A nanobody against a glyoxalase from Pseudomonadota

A tryptophan on a β-strand marked the modelled binding site on this glyoxalase from Pseudomonadota, sharing the surface with leucines, a tyrosine, charged side chains and a loop of small residues. All structures and binding effects described here were inferred by computation rather than observed.

Target sequence: MEQNIRHAANWFEIPVQDLPRAQRFYETLLGHPLRLEQLGAYSLAVFPSDAAGAGGCLLHGGETPAPSTQGTLVYLNAMPSLDTVVARVEAAGGKVSMPRVDLPGDLGCFAHVLDTEGNRIGLHALA

Starting nanobody: EVQLVESGGGLVQAGGSLRLSCVASGITNGLPFAAWYRQPPGNERDWVATILGSRIEYADSVKGRFTVSRDNAKNTLYLQMNSLEPEDTATYYCWDVKNNIWGQGTLVTVSS

The two are predicted to dock like this:
């Protein structure tokens, strides 16, 4: 009867104008490689995720929207430490647009950053 | 663990039709981000079609002849192949883009 809802989202896409530049930013920022794929007119850099988890990519080509600070804000996983990731933002070529905000209880903390493409991106970690 | 199994391949005369199936297991939300590829004998894998959410794209060589569809209740992706030509002879693979998982492939042979 009821669907088993494990995640609120199945996939996210971050539009980019210069995929190599954006890939370098996110790889430097998060400390993980992204997997490059070509799918017809689309070029993707895929974020690592567990098979059961939500995944996403940087997206270029085809009918990809323009990068923007408007619209939906995705919070990328900055575990184990938000501060470690935020400290890399400027060296990676981005800007911190909202520094660390602590959430109540055991909900962790977040920040907002601007990537190299003009997107606003959230970062969240439990510590 | 995600697993993909293709089926429906076989021998068909030029001008004929086949429908391929790709059944997924170990996933919770179907195959919303997938692709069909084919590997002609002795060649590299060639892109056939992309399913990226609601966006569906086809390679020029198959556009108008091949159609992708899905049945989310069965976790199955389909490739309907019409007006088959000898150059469509290949092993056809489905690919889960998120998990980077390929199926084992199903052979399609189109005879003249």
């Amino acid at each position: 009867m009821e669907q088993n809802i494990r995640h609120a989202a199945n996939w996210f896409e971050i539009p980019v104008q210069d995929l190599p530049r954006a890939q370098r930013f996110y790889e430097t920022l998060l400390g993980h490689p992204l997997r490059l794929e070509q799918l017809g007119a689309y070029s993707l850099a895929v974020f690592p995720s567990d098979a059961a988890g939500a995944g996403g990519c940087l997206l270029h080509g085809g009918e990809t929207p323009a990068p923007s600070t408007q619209g939906t804000l995705v919070y990328l996983n900055a575990m184990p430490s938000l501060d470690t990731v935020v400290a890399r933002v400027e060296a990676a070529g981005g800007k911190v647009s909202m520094p660390r905000v602590d959430l109540p209880g055991d909900l962790g903390c977040f920040a907002h950053v601007l990537d190299t493409e003009g997107n606003r991106i959230g970062l969240h970690a439990l510590a | 663990e995600v697993q993909l199994v293709e089926s429906g391949g076989g021998l068909v005369q030029a001008g004929g039709s086949l429908r391929l199936s790709c059944v997924a297991s170990g996933i919770t939300n179907g195959l919303p981000f997938a692709a069909w590829y084919r590997q002609p004998p002795g060649n590299e894998r060639d892109w056939v079609a992309t399913i990226l959410g609601s966006r569906i794209e086809y390679a020029d060589s198959v556009k108008g002849r091949f159609t992708v569809s899905r049945d989310n209740a069965k976790n199955t992706l389909y490739l309907q192949m019409n007006s088959l030509e000898p150059e469509d002879t290949a092993t056809y693979y489905c690919w889960d883009v998120k998990n980077n998982i390929w199926g084992q492939g199903t052979l399609v042979t189109v005879s003249s």

Numbering is sequential along each chain, with no antibody scheme applied, and residues belong to the nanobody unless identified as the target's. At the start, CDR1 lay against target R6, N10 and W11, and CDR2 met target E13, L39, A41 and Y42. CDR3 reached target W11, R35, E37, L39 and the stretch from S49 to G55, while framework Y37 and W47 contacted target Q38 and G40, respectively. Each step was made on the best design so far, the current lead, and compared with it.

Step 1. When it came to R55L in CDR2, predicted binding stayed about where it was. Arginine had formed a salt bridge with target E13 and a hydrogen bond with target Y42, whereas leucine only grazed that tyrosine. New packing of F33 against target L39 and L44 may have offset the loss. The starting design remained the current lead.

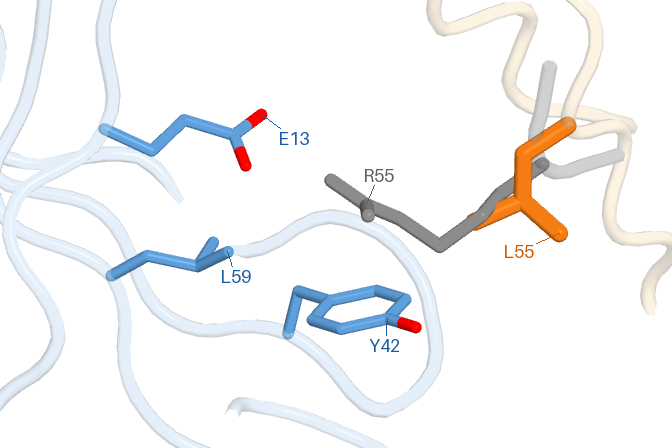
R55L beside target E13, Y42 and L59, with the old side chain in gray, the new one in orange and target residues in blue. Only one of the repeated predictions is pictured each time, with dashes for its possible hydrogen bonds; the discussion ignores those that don't recur across predictions.

Step 2. The predicted consequence of P32H+T50S+N99Q was strengthened binding. Position 32 in CDR1 still had no stable contact, position 50 in CDR2 still met target L39, and position 99 in CDR3 still met target A51. Elsewhere, W47 and L52 settled against target L39, while V97 moved from it to target W11. No single substitution could be credited, and all three were carried forward.

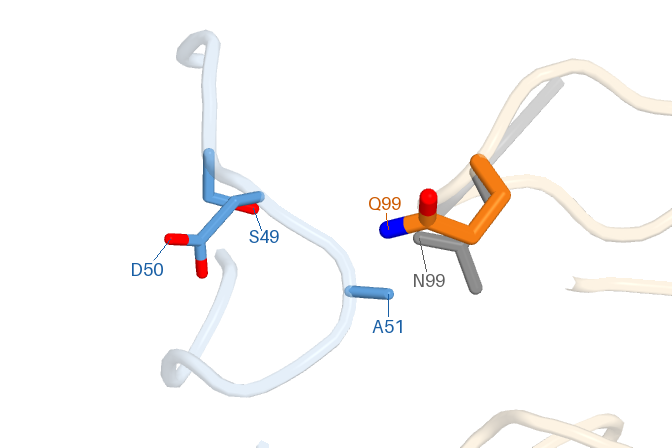
N99Q beside target S49, D50 and A51.

Step 3. N100D in CDR3 likely made the binder neither tighter nor looser than the current lead. Aspartate kept the packing against target R35 and added a salt bridge to it, but also placed a negative charge near target E37. Attraction and repulsion may have cancelled, and the substitution was not kept.

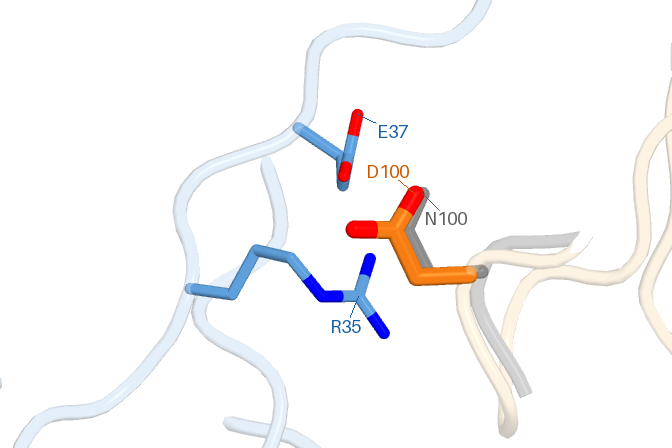
N100D with target R35 and E37.

Step 4. With K98Y in CDR3, predicted binding got far worse. Lysine had lain against target W11 and G55 and hydrogen-bonded to the backbone of target A51 and G53, while its own backbone bonded to target R35. The variant could not be placed reliably on the target. A rigid ring presumably could not replace a flexible chain tipped with an amine, and K98 was retained.

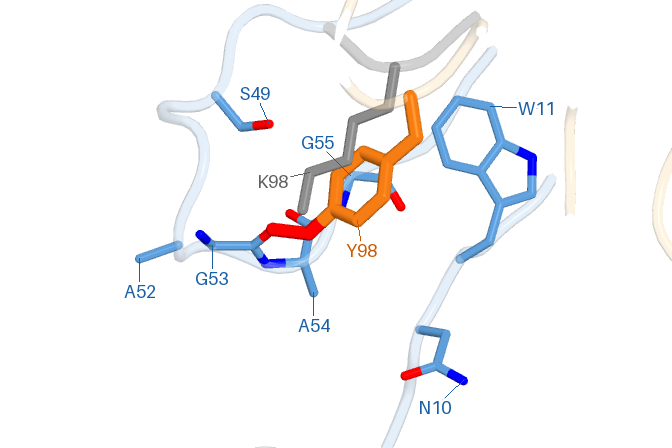
K98Y among target W11, S49, G53 and G55.

Step 5. The modelled consequence of S50N in CDR2 was preserved binding. Asparagine rested against target L39 as serine had. W47 and L52 lost contact with that leucine, while E57 gained packing against target G40 and A41, apparently an even exchange. Serine stayed.

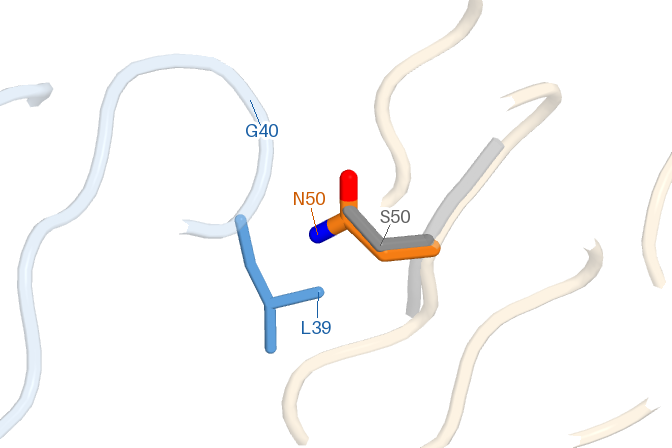
S50N beside target L39 and G40.

Step 6. K98W was predicted to make the binder far looser than the current lead. As with tyrosine, no dependable bound arrangement emerged. The indole offered ample hydrophobic surface, but probably could not both fit beside target W11 and reproduce lysine's hydrogen bonds to the target loop. It was discarded.

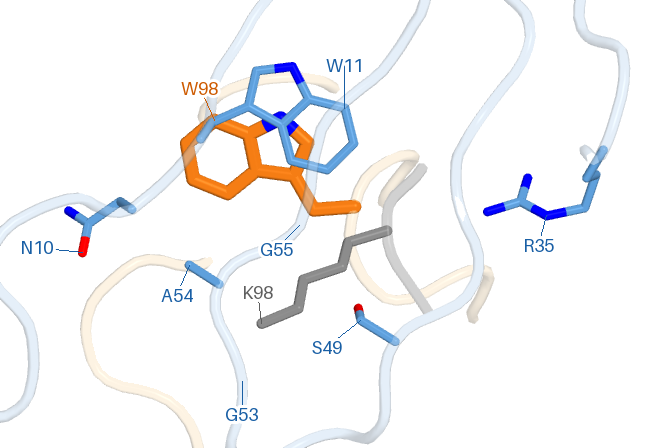
K98W among target W11, R35, G53 and G55.

Step 7. For G26L+I27L+E57Y, computed binding got far worse. G26 and I27 in CDR1 had only brushed target A51, and E57 in CDR2 had leaned on target Y42. The new complex was too uncertain for its contacts to explain the loss or single out a substitution, and none was kept.

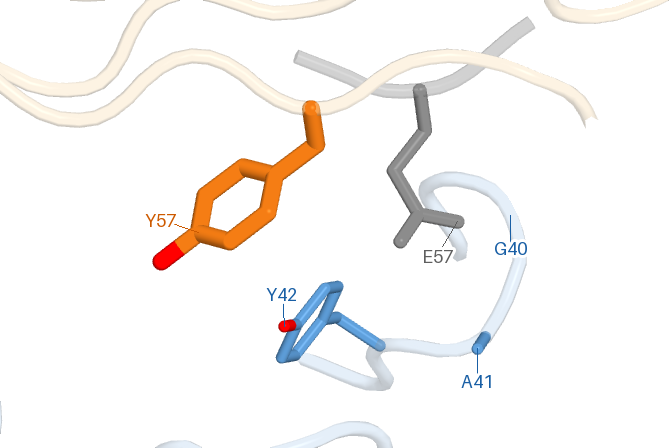
E57Y beside target G40, A41 and Y42.

Step 8. The expected consequence of E57D+Q99H was weakened binding. The shorter aspartate scarcely reached target Y42. H99 gained a hydrogen bond to the backbone of target A51, but K98 lost its own bond there, and N29 lost one to target N10. Either the reduced reach or competition for the loop backbone could have contributed, and the pair was dropped.

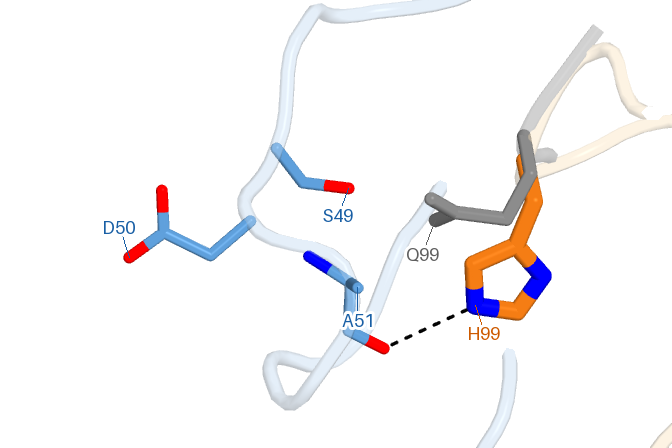
Q99H beside target S49, D50 and A51.

Step 9. F33P in CDR1 was predicted to make the binder tighter than the current lead. Proline kept phenylalanine's contact with target W11, and neighboring H32 now joined it, while V97 shifted from target W11 back to target L39. The smaller, more constrained residue may have shaped CDR1 to fit the tryptophan. This design became the current lead.

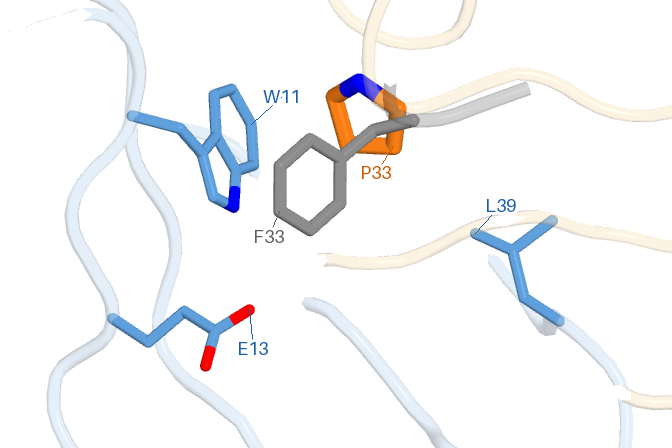
F33P with target W11, E13 and L39.

Step 10. When it came to G26Y+R55Y+V97I, predicted binding got worse. Y26 found no lasting contact, and I97 in CDR3 repeated valine's interactions. Y55 lay against target Y42 and hydrogen-bonded to the backbone of target E63, but gave up the salt bridge to target E13. Since losing that bridge had been tolerated in step 1, it was not a sufficient explanation. The current lead stood.

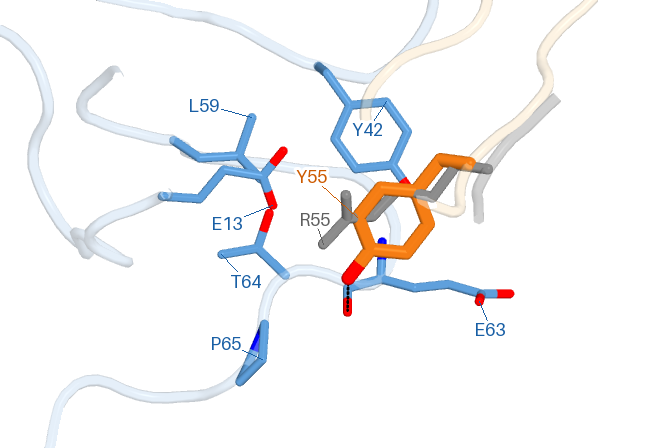
R55Y among target E13, Y42, L59 and E63.

Step 11. The computed consequence of S50H+R55K+K98E was weakened binding. H50 added contact with target Y42, while K55 did not maintain the bridge to target E13. E98 still touched target W11 and bonded to target S49 and G55, but lost the bonds to target A51 and G53. A carboxylate cannot donate hydrogen bonds as lysine does, which may have mattered here. The set was rejected.

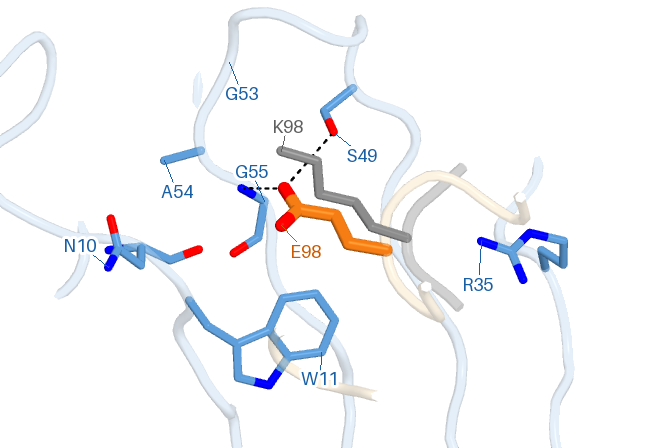
K98E among target W11, R35, S49 and G55.

Step 12. N29F in CDR1 was predicted to give a far looser binder. Asparagine had nestled against target N10, whereas phenylalanine found no steady partner. L52 also lost contact with target L44, and Q99 its bond to the backbone of target D50, suggesting that the bulky ring disturbed the fit beyond CDR1. N29 was retained.

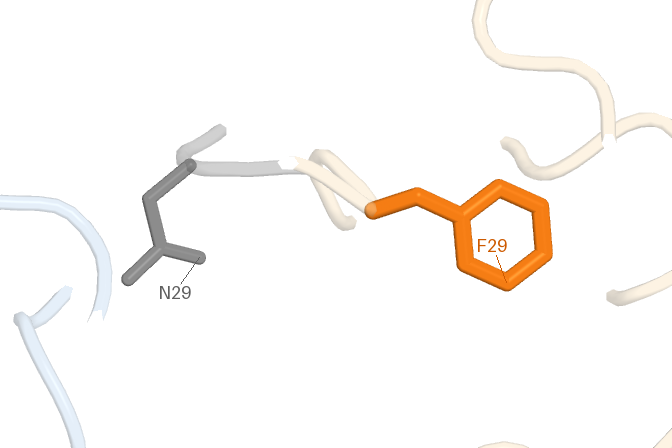
N29F, with the old binder superimposed on the new pose.

Step 13. With R55K+E57M, modelled binding stayed about where it was. The salt bridge to target E13 and the hydrogen bonds to target Y42 and A41 disappeared. Both new side chains nevertheless lay against target Y42, and M57 and L52 gained contact with target L39, so hydrophobic packing plausibly compensated. Neither substitution was carried forward.

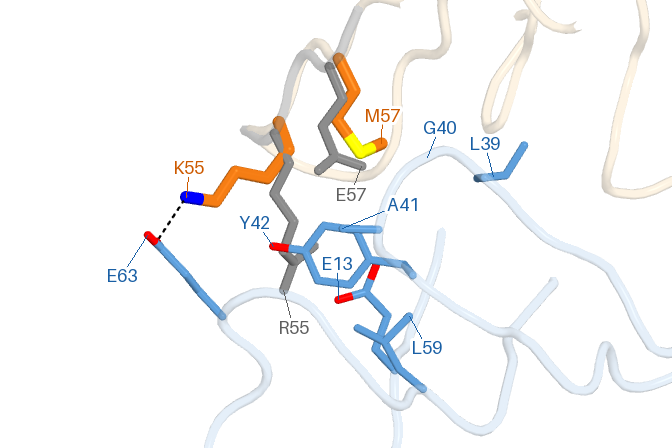
R55K+E57M with target E13, L39, A41 and Y42.

Step 14. The predicted consequence of G26T+N29M+V97I was weakened binding. Neither T26 nor M29 held a stable contact, and although I97 behaved like valine, W95 lost its packing against target L39. The missing contact with target N10 echoed step 12, but its share of the loss could not be separated. The current lead was unchanged.

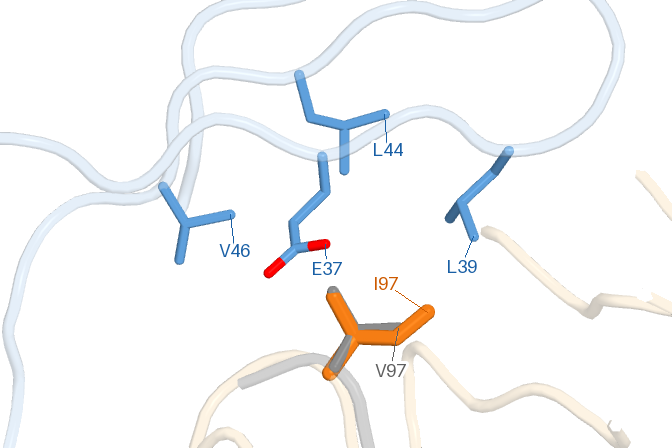
V97I among target E37, L39, L44 and V46.

Step 15. S50T+L52Y+N100D was expected to make the binder looser than the current lead. T50 stayed on target L39, and D100 again bridged to target R35 near the like charge of target E37. Y52 in CDR2 left target Y42, hydrogen-bonded to target W11 and E13, and reached target L59. These richer contacts did not explain the decline, though burying polar groups can cost more than their bonds repay. The set was dropped.

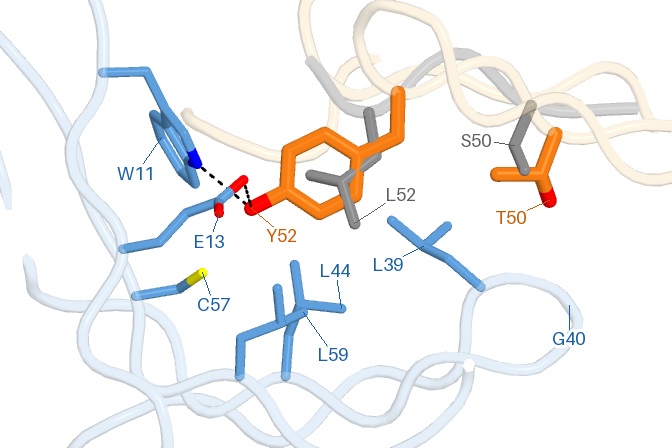
S50T+L52Y among target W11, E13, L39, L44 and L59.

Step 16. For P33L+S50T+V97I, predicted binding got far worse. Each substituted position kept its partners, but H32 came away from target W11, L52 left target L44, and R55 lost its hydrogen bond to target Y42. The added bulk or the loss of proline's constraint may have displaced these residues. None of the substitutions was kept.

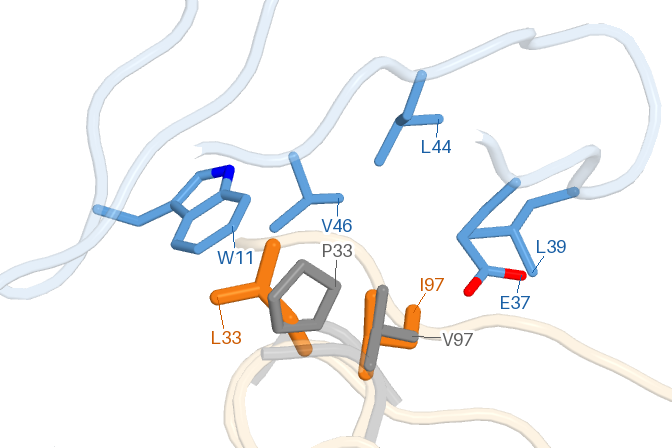
P33L+V97I with target W11, E37, L39 and L44.

Step 17. The computed consequence of W95F+N100G in CDR3 was strengthened binding. F95 kept contact with target E37 but not target L39, and G100 only skimmed target R35. Meanwhile T28 gained packing against target R6, W47 against target L39, and Q99 against target D50. Smaller residues may have let the surrounding surface settle, although their effects were not separated. Both were carried forward.

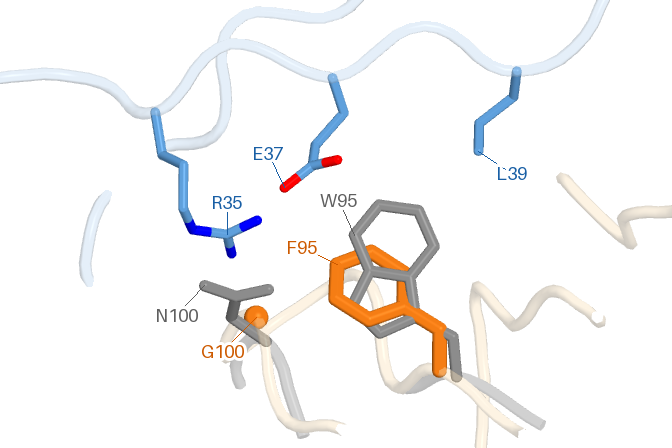
W95F+N100G beside target R35, E37 and L39.

Step 18. K98I+G100L was predicted to make the binder far looser than the current lead. I98 retained only the contact with target W11, losing all of lysine's hydrogen bonds, and V97 also lost its backbone bond to target R35. L100 pressed against target R35 and E37, but nonpolar contact apparently could not replace that polar network. The pair was discarded.

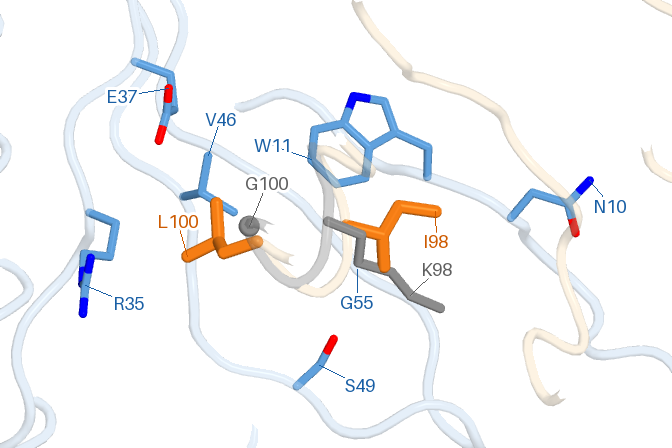
K98I+G100L among target W11, R35, E37 and G55.

The best design overall came from step 17. It carried P32H+F33P+T50S+W95F+N99Q+N100G and was predicted to bind far better than the starting nanobody, with a confidently modelled interface.

Final nanobody: EVQLVESGGGLVQAGGSLRLSCVASGITNGLHPAAWYRQPPGNERDWVASILGSRIEYADSVKGRFTVSRDNAKNTLYLQMNSLEPEDTATYYCFDVKQGIWGQGTLVTVSS

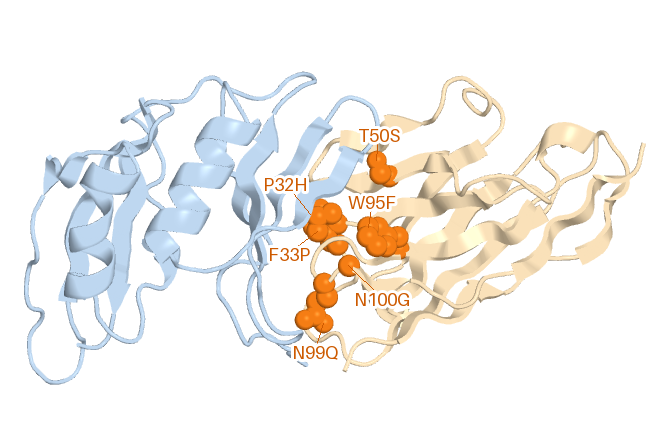
The whole final complex, with the target in pale blue, the binder in pale orange and side chains that differ from the start as orange spheres.

The predictions favored a binder that surrounded target W11 and hydrogen-bonded to the loop beside it. The clearest preference was for lysine at position 98, with its chain against the tryptophan and its amine bonded to the backbone of target A51 and G53. The backbones of V97 and K98 held target R35, and Q99 engaged target S49 to A51. In CDR1, the favored arrangement put a small polar asparagine at 29 against target N10, and proline at 33, alongside H32, against target W11.

Around target L39, Y42 and L44, the predictions favored moderate packing from W47, serine or asparagine at 50, leucine at 52 and valine at 97. Positions 55 and 57 tolerated the loss of their polar bonds when aliphatic side chains replaced them and nearby packing grew. Phenylalanine at 95 and glycine at 100 were favored as a pair.

The predictions argued most directly against aromatic residues at 98 and phenylalanine at 29. Glutamate or isoleucine at 98, isoleucine at 97, tyrosine at 52, aspartate at 57 and larger residues at 26 appeared only in unfavorable combinations, so the case against each was weaker. Added bulk or an extra salt bridge did not by itself bring a predicted gain, whereas every improving step made at least one side chain smaller.